Scientist: The target is a bacterial response regulatory domain-containing protein: MANEIVLVYSDNSLVRAAIKRAITPSPSPESAPITIKEFATADALRGYFDDKGQAALVIVDGEATPEGGLGLARQLKDEIYQAPPIVGIIAREADRWLATWARVDAIAFHPIDPRALAREVAVLLTQKMVVSSASSQPSH

The starting minibinder is: DEEEELKRKIRESVEEAQRLMRNGKDPEAARRILDNAIYQAFRHGIRYREIYDELERLFDAIDRR

Predicted structure:
Amino acid sequence: MANEIVLVYSDNSLVRAAIKRAITPSPSPESAPITIKEFATADALRGYFDDKGQAALVIVDGEATPEGGLGLARQLKDEIYQAPPIVGIIAREADRWLATWARVDAIAFHPIDPRALAREVAVLLTQKMVVSSASSQPSH
Amino acid sequence: DEEEELKRKIRESVEEAQRLMRNGKDPEAARRILDNAIYQAFRHGIRYREIYDELERLFDAIDRR
């Protein structure tokens, strides 16, 4: 009934606008509509969760300043019970290890490719309903 | 300035973690030092590539264990 909430962190309003254009009103025709909540600072996004805000997905700009989005992502993964899936946007292949360190669920690259970003978001939003640990069967 | 002081502290942390790894004594302590150094770099907006290259090498060394 309610739209899925997607949080977007970047200090750069042009980056936030590009993300919004890529994924609103939904990331694909099959996806439920989403509501974007924008955050220009990492402290505001942390405050949203401290105030018990809910989110289906978080998108962080790894190039954000003063606080890079991958550090925020790592903190969310460490501190939030059942943290939502996180997309990290990075500038260079050389930064992939930082995305691994941060435990993001998907990577996108600057400059933002709207189709590629929308695809990753759609996949993660669909997968959030999967009870992965209870349903897996190893092969014999 | 404050950025340069932080860079020095991060490098000192990397050197300490590398020494712990070379001595083979406490990979969990080295991991904690690395995690804190990466977090501090992000929190304070450090963009100096050579710092991240050093952090990456340490990450690879610890993660291989």

Colleague: All the structures and outcomes here are computed from predictions of the binding interface, rather than measured.

Scientist: The first mutant changes binder Asp35 to Phe, Gly45 to Asp, Arg47 to Tyr and Tyr52 to Ala. Asp35 salt-bridges target Arg74 and hydrogen-bonds to Trp101. Gly45 and Arg47 bond to the backbone of the target loop spanning Glu63 to Pro66, while Tyr52 grazes target Trp97 and Leu98. Does this raise, lower or preserve predicted binding?

Colleague: It lowers it sharply, and no reliable pose emerges. Disturbing several polar contacts at once may be responsible.

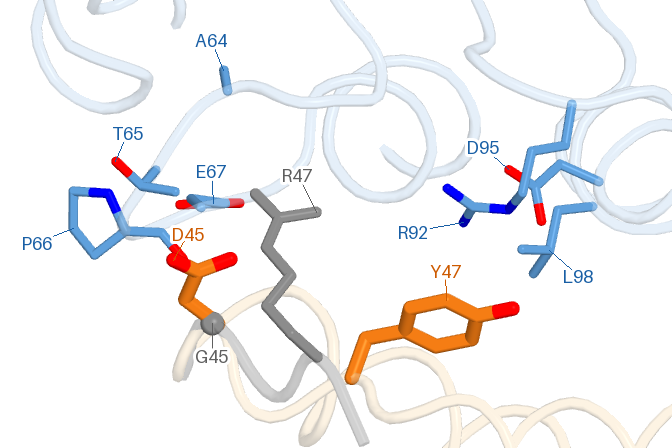
Binder Arg47 to Tyr and Gly45 to Asp are overlaid on the earlier pose, old side chains gray and new ones orange, with target residues including Ala64 and Pro66 in blue. In every panel, a dashed line is a polar contact in that particular model; the text follows the consensus of the predictions, so the two can differ.

Scientist: Is binding predicted to improve with Phe42 to Tyr, Arg43 to Trp, Arg47 to Tyr and Tyr52 to Thr? Phe42, on the binder's second helix, rests against target Gly68, Leu70, Gly71, Leu98 and Trp101, and Arg43 brushes target Glu67.

Colleague: No, it's worse, and the binder's placement is uncertain. The larger side chains may fit poorly, but their effects can't be separated from the rest.

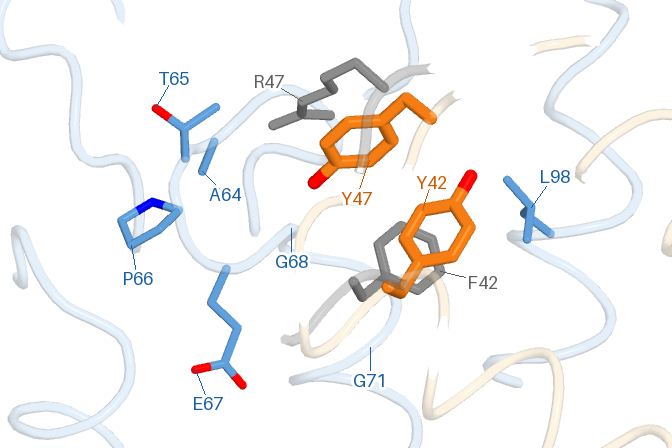
Binder Phe42 to Tyr and Arg47 to Tyr, with target Pro66, Gly68 and Leu98.

Scientist: Next come Ile38 to Leu, Tyr39 to Leu, Glu50 to Ala and Glu56 to Lys. Ile38 lies against target Trp97 and Trp101, Tyr39 hydrogen-bonds to target Gln75, Glu56 leans on target Trp97, and Glu50 has no stable contact. Is this mutant predicted to bind worse than the running best?

Colleague: No, it's better, and it becomes the running best. Leu38 keeps both tryptophans and adds target Leu98. Leu39 trades Gln75 for target Gly71, Arg74 and Trp101. Lys56 stays on Trp97, while binder Phe59 loses target Thr100. Fuller nonpolar packing around the tryptophans plausibly helps, though no substitution is isolated.

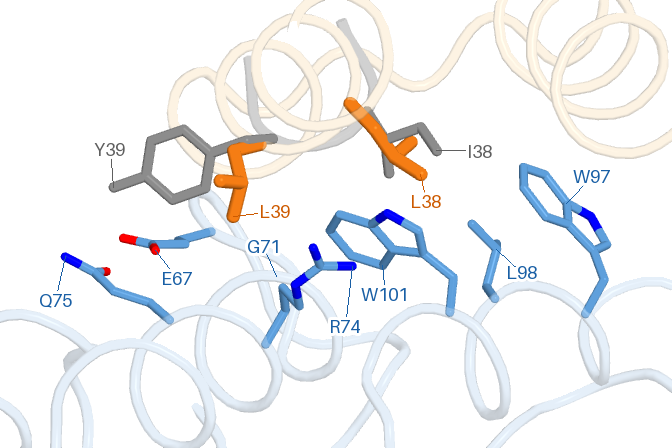
Binder Tyr39 to Leu and Ile38 to Leu, with target Gln75, Trp97, Leu98 and Trp101.

Scientist: On that design, what happens to predicted binding with Asp35 to Gln, Leu38 to Glu, Phe42 to Leu and Leu55 to Lys? The first three all contact target Trp101, and Leu55 just reaches Trp97.

Colleague: It falls steeply, with no dependable pose. Likely costs include losing the salt bridge to target Arg74 and putting a carboxylate against a nonpolar surface, where it would shed water without gaining a partner.

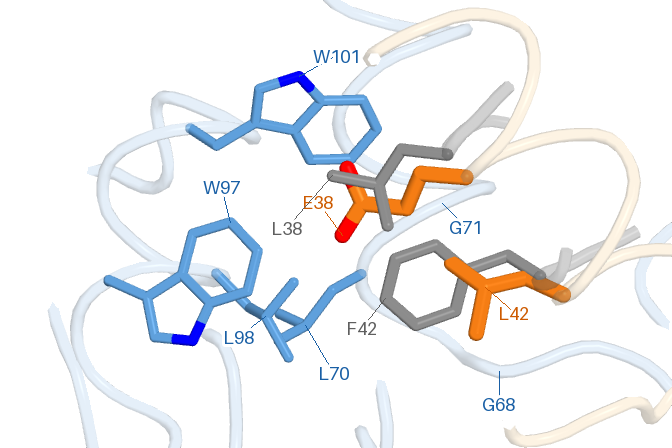
Binder Phe42 to Leu and Leu38 to Glu, overlaid on the earlier pose by target Trp97, Leu98 and Trp101.

Scientist: Does modelled binding improve with Phe42 to Leu, His44 to Val, Arg49 to His and Lys56 to Ile? His44 grazes target Pro66, and Arg49 salt-bridges target Asp95 while sitting near the like-charged Arg92.

Colleague: No, it's far worse. Leu42 leaves target Leu70 but gains a backbone hydrogen bond with Gly68, and binder Arg47 gains one to the backbone of target Gly62. Val44 and Ile56 keep the old contacts, whereas His49 has no lasting partner. The missing salt bridge is a reasonable suspect.

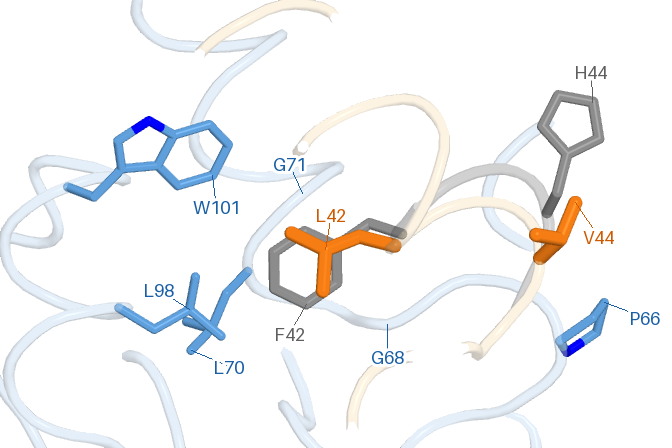
Binder Phe42 to Leu and His44 to Val, with target Pro66, Gly68 and Trp101.

Scientist: Take Arg43 to Lys, His44 to Trp, Arg47 to Asn and Phe59 to Met. In the running best, Arg43 salt-bridges target Glu67 and lies against Arg46, His44 and Arg47 skim the target loop, and Phe59 covers both tryptophans. Is predicted binding worse?

Colleague: Yes, much worse. Lys43 hardly reaches Glu67, Trp44 still only grazes Pro66, Asn47 has no stable contact, and Met59 merely brushes Trp97. Thinner contact at both ends of the interface probably explains it.

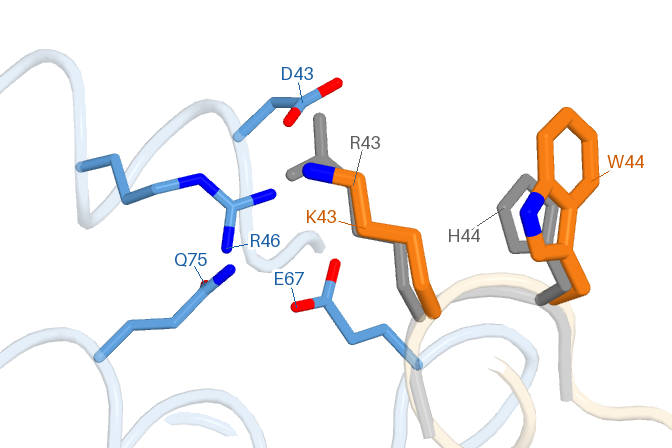
Binder Arg43 to Lys and His44 to Trp, with target Arg46 and Glu67.

Scientist: In the binder's loop, Gly45 shares a backbone hydrogen bond with target Pro66, and Arg47 lightly touches target Glu63, Ala64 and Thr65. Do Gly45 to Lys and Arg47 to Ala raise, lower or preserve expected binding?

Colleague: They lower it greatly. Ala47 loses touch, yet Lys45 keeps the backbone bond, salt-bridges Glu63 and rests on Thr65 and Pro66, and binder Phe42 gains a backbone bond with target Gly68. The contacts don't explain the drop. Perhaps the turn needs glycine's backbone freedom.

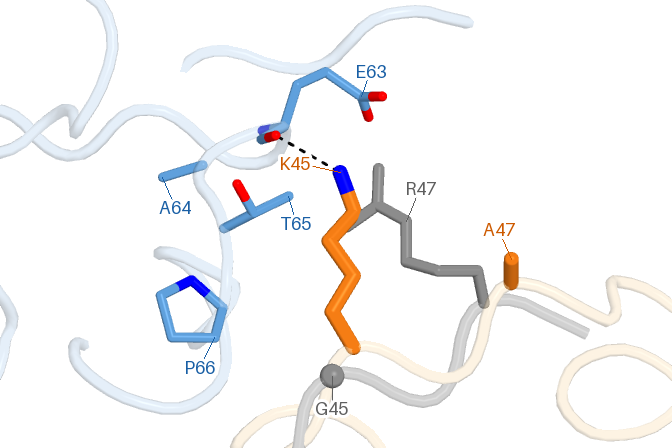
Binder Gly45 to Lys and Arg47 to Ala, with target Glu63 through Pro66.

Scientist: Is the binder predicted to bind better with Phe42 to Gly and Arg43 to Met? Phe42 spans the target patch from Gly68 to Trp101, and Arg43 pairs with target Glu67.

Colleague: No, far worse, and it finds no convincing pose. Glycine would leave that patch uncovered and can loosen a helix, while methionine can't form the salt bridge.

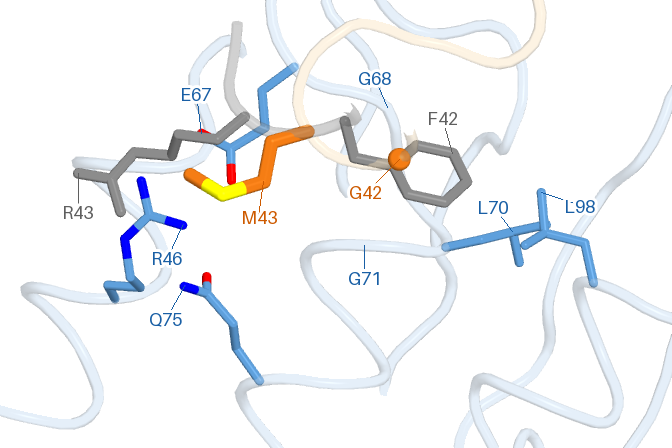
Binder Phe42 to Gly and Arg43 to Met, with target Glu67, Leu70 and Gly71.

Scientist: What about Glu2 to Ala with Phe42 to Leu? Glu2, on the binder's first helix, makes no regular target contact. Is this mutant expected to bind worse than the running best?

Colleague: No, it's better, and both substitutions carry forward. Leu42 sits against target Gly71 and Trp101 and forms a backbone hydrogen bond with Gly68. Binder Leu39 shifts from target Arg74 to Gln75. A smaller nonpolar side chain may let the backbones settle closer, although Ala2 could contribute without touching the target. The earlier losses involving Leu42 therefore probably arose from the accompanying substitutions.

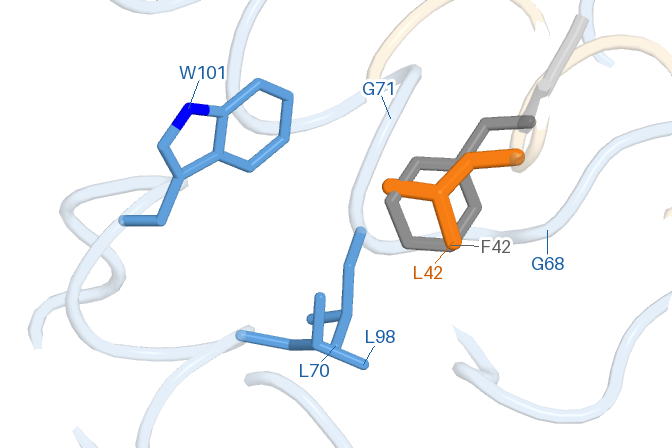
Binder Phe42 to Leu, with target Gly68, Gly71 and Trp101.

Scientist: How does predicted binding respond to Leu42 to Glu, at that same spot, plus Tyr52 to Lys, at the fringe of target Trp97 and Leu98?

Colleague: It drops. Glu42 keeps the Gly68 bond and adds one to Gly71's backbone but loses Trp101, and Lys52 grazes only Trp97. Binder Leu39 swings back to Arg74, and Arg47 bonds to the backbone of target Ala64. The added hydrogen bonds apparently don't repay the lost nonpolar contact.

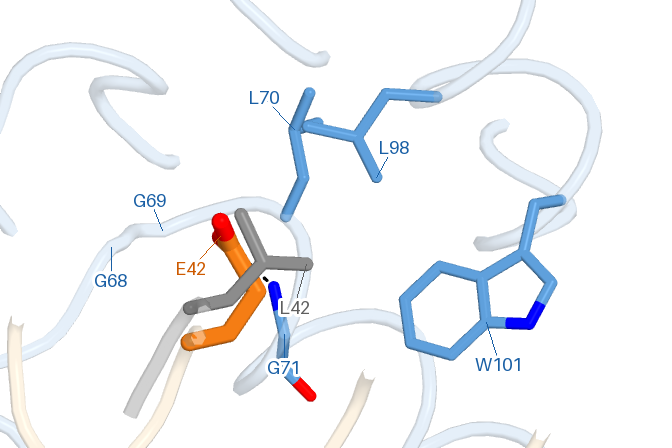
Binder Leu42 to Glu, with target Gly68, Gly71 and Trp101.

Scientist: Do Leu42 to Asp and Arg43 to Gln give better computed binding? Leu42 covers target Gly71, and Arg43 now rests on target Glu67, near Arg46.

Colleague: No, far worse, with no trustworthy pose. Short, charged aspartate seems ill suited to this largely nonpolar patch, though Gln43 may share the blame.

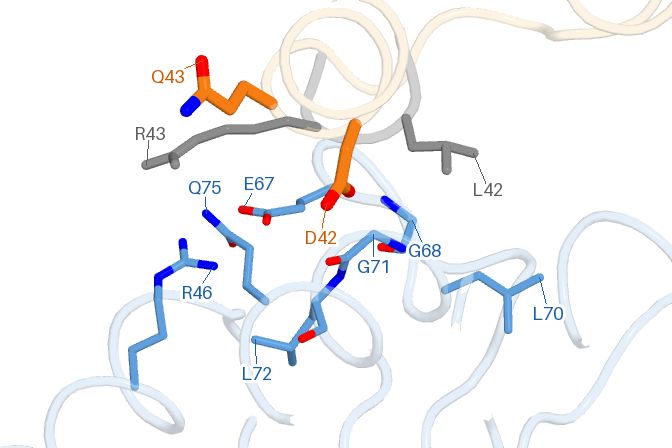
Binder Leu42 to Asp and Arg43 to Gln, overlaid on the earlier pose by target Glu67 and Gly71.

Scientist: On the binder's third helix, Tyr52 and Leu55 only skim the target around Trp97. Is a mutant with Tyr52 to Asp and Leu55 to Gly predicted to bind worse?

Colleague: Yes, much worse. Both new residues still skim Trp97, Asp52 brushes target Arg92, and other binder residues even gain packing, so the contacts offer little explanation. The original side chains may brace the binder's own helices.

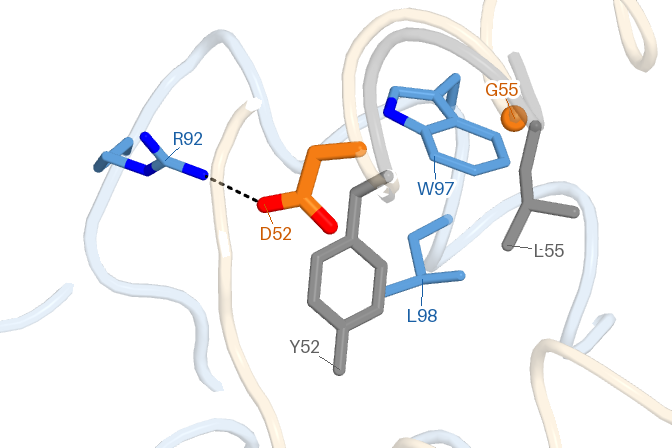
Binder Tyr52 to Asp and Leu55 to Gly, with target Arg92, Trp97 and Leu98.

Scientist: Consider Glu5 to Arg, Ser13 to Ala, His44 to Asn and Asp63 to Glu. Of these binder residues, only His44 reaches the target, lightly, at Pro66. Is modelled binding raised, lowered or preserved?

Colleague: It's roughly preserved, and the running best stands. Asn44 grazes Pro66 and the others remain unengaged, which suggests these positions tolerate some change.

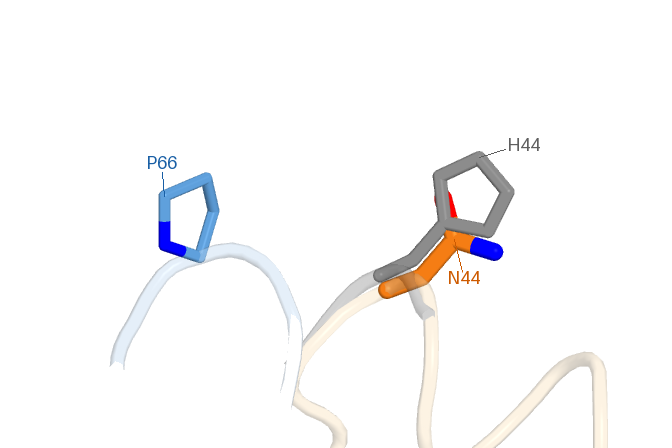
Binder His44 to Asn, with target Pro66.

Scientist: Binder Lys56 lies on target Trp97, and Phe59 on both Trp97 and Trp101. Is predicted binding better with Lys56 to Leu and Phe59 to Leu?

Colleague: No, it's far worse, and the pose is unresolved. Together with the Met59 mutant, this hints that the tryptophans favor phenylalanine's broad ring, though neither mutant changes it alone.

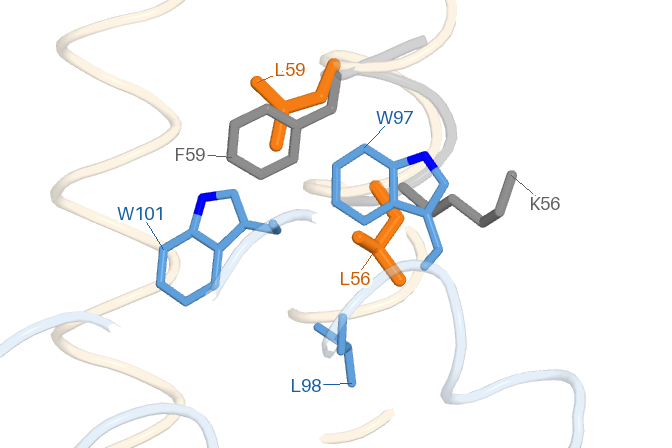
Binder Lys56 to Leu and Phe59 to Leu, with target Trp97 and Trp101.

Scientist: Binder Leu38 shares those tryptophans with Phe59 and also meets target Leu98. Is the mutant with Leu38 to Pro and Phe59 to Tyr a worse binder in the predictions?

Colleague: Yes, by a wide margin, and it can't be placed reliably. Proline lacks the backbone hydrogen a helix needs and probably distorts the second helix, obscuring any effect of Tyr59.

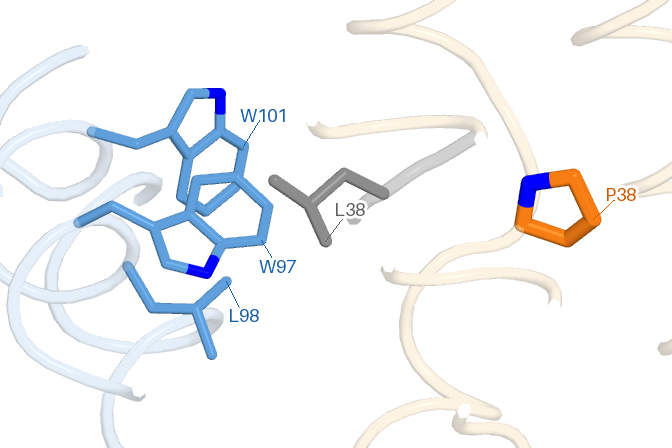
Binder Leu38 to Pro, overlaid on the earlier pose by target Trp97, Leu98 and Trp101.

Scientist: Binder Arg43 sits by target Glu67 and Arg46, and Lys56 by target Trp97. Do Arg43 to Glu and Lys56 to Arg raise, lower or preserve predicted binding?

Colleague: They lower it. Arg56 keeps Trp97 and binder Leu39 regains target Arg74, but Glu43 stops packing against Glu67 and puts a like charge beside it. That repulsion may outweigh any relief near Arg46.

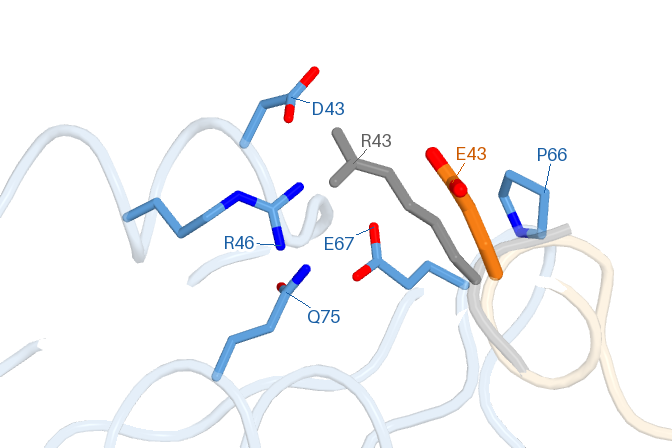
Binder Arg43 to Glu, with target Arg46 and Glu67.

Scientist: Is binding expected to improve with Arg43 to Lys, again beside target Glu67, and Tyr48 to Asp, at a binder loop position without lasting target contact?

Colleague: Yes, it's better, and this becomes the running best. Lys43 rests on Glu67 near Arg46, just as arginine does, and Asp48 remains unengaged. The contacts don't reveal the reason, or which substitution helps.

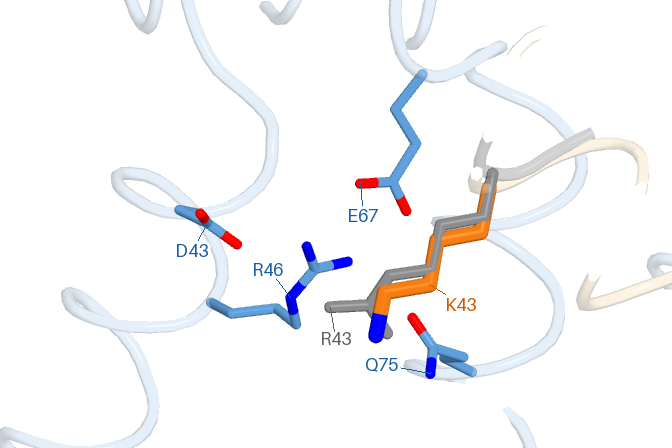
Binder Arg43 to Lys, with target Arg46 and Glu67.

Scientist: Which design is best overall?

Colleague: That one, carrying Ala2, Leu38, Leu39, Leu42, Lys43, Asp48, Ala50 and Lys56. It is predicted to bind far better than the start, with a confidently modelled interface: DAEEELKRKIRESVEEAQRLMRNGKDPEAARRILDNALLQALKHGIRDRAIYDELKRLFDAIDRR

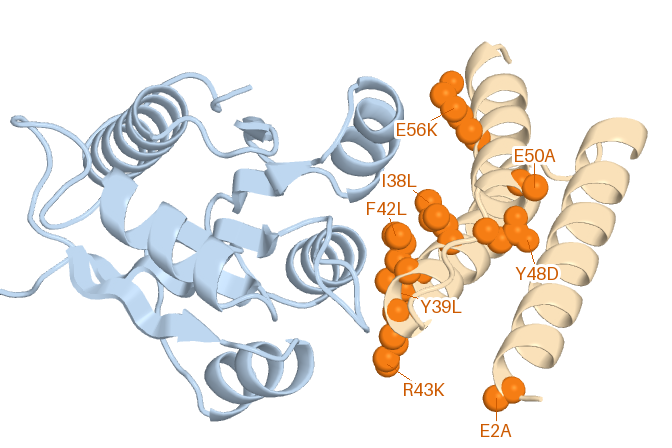
The final complex, with the target pale blue, the binder pale orange and side chains that differ from the start as orange spheres.

Scientist: What does this target want from a binder?

Colleague: The predictions favor nonpolar cover for target Trp97, Leu98, Trp101 and Gly71, supplied by leucines at binder positions 38, 39 and 42 and phenylalanine at 59, with a long side chain at 56. Around that core, they favor an acid at 35 for target Arg74, arginine at 49 for target Asp95, and a positive residue at 43 beside target Glu67. Binder Gly45 and Arg47 hold the target loop's backbone.

They disfavor acids at 38, 42 or 43, proline or glycine within the contacting helices, and stripping down binder Tyr52 and Leu55. Since the substitutions come in groups, each preference remains an inference.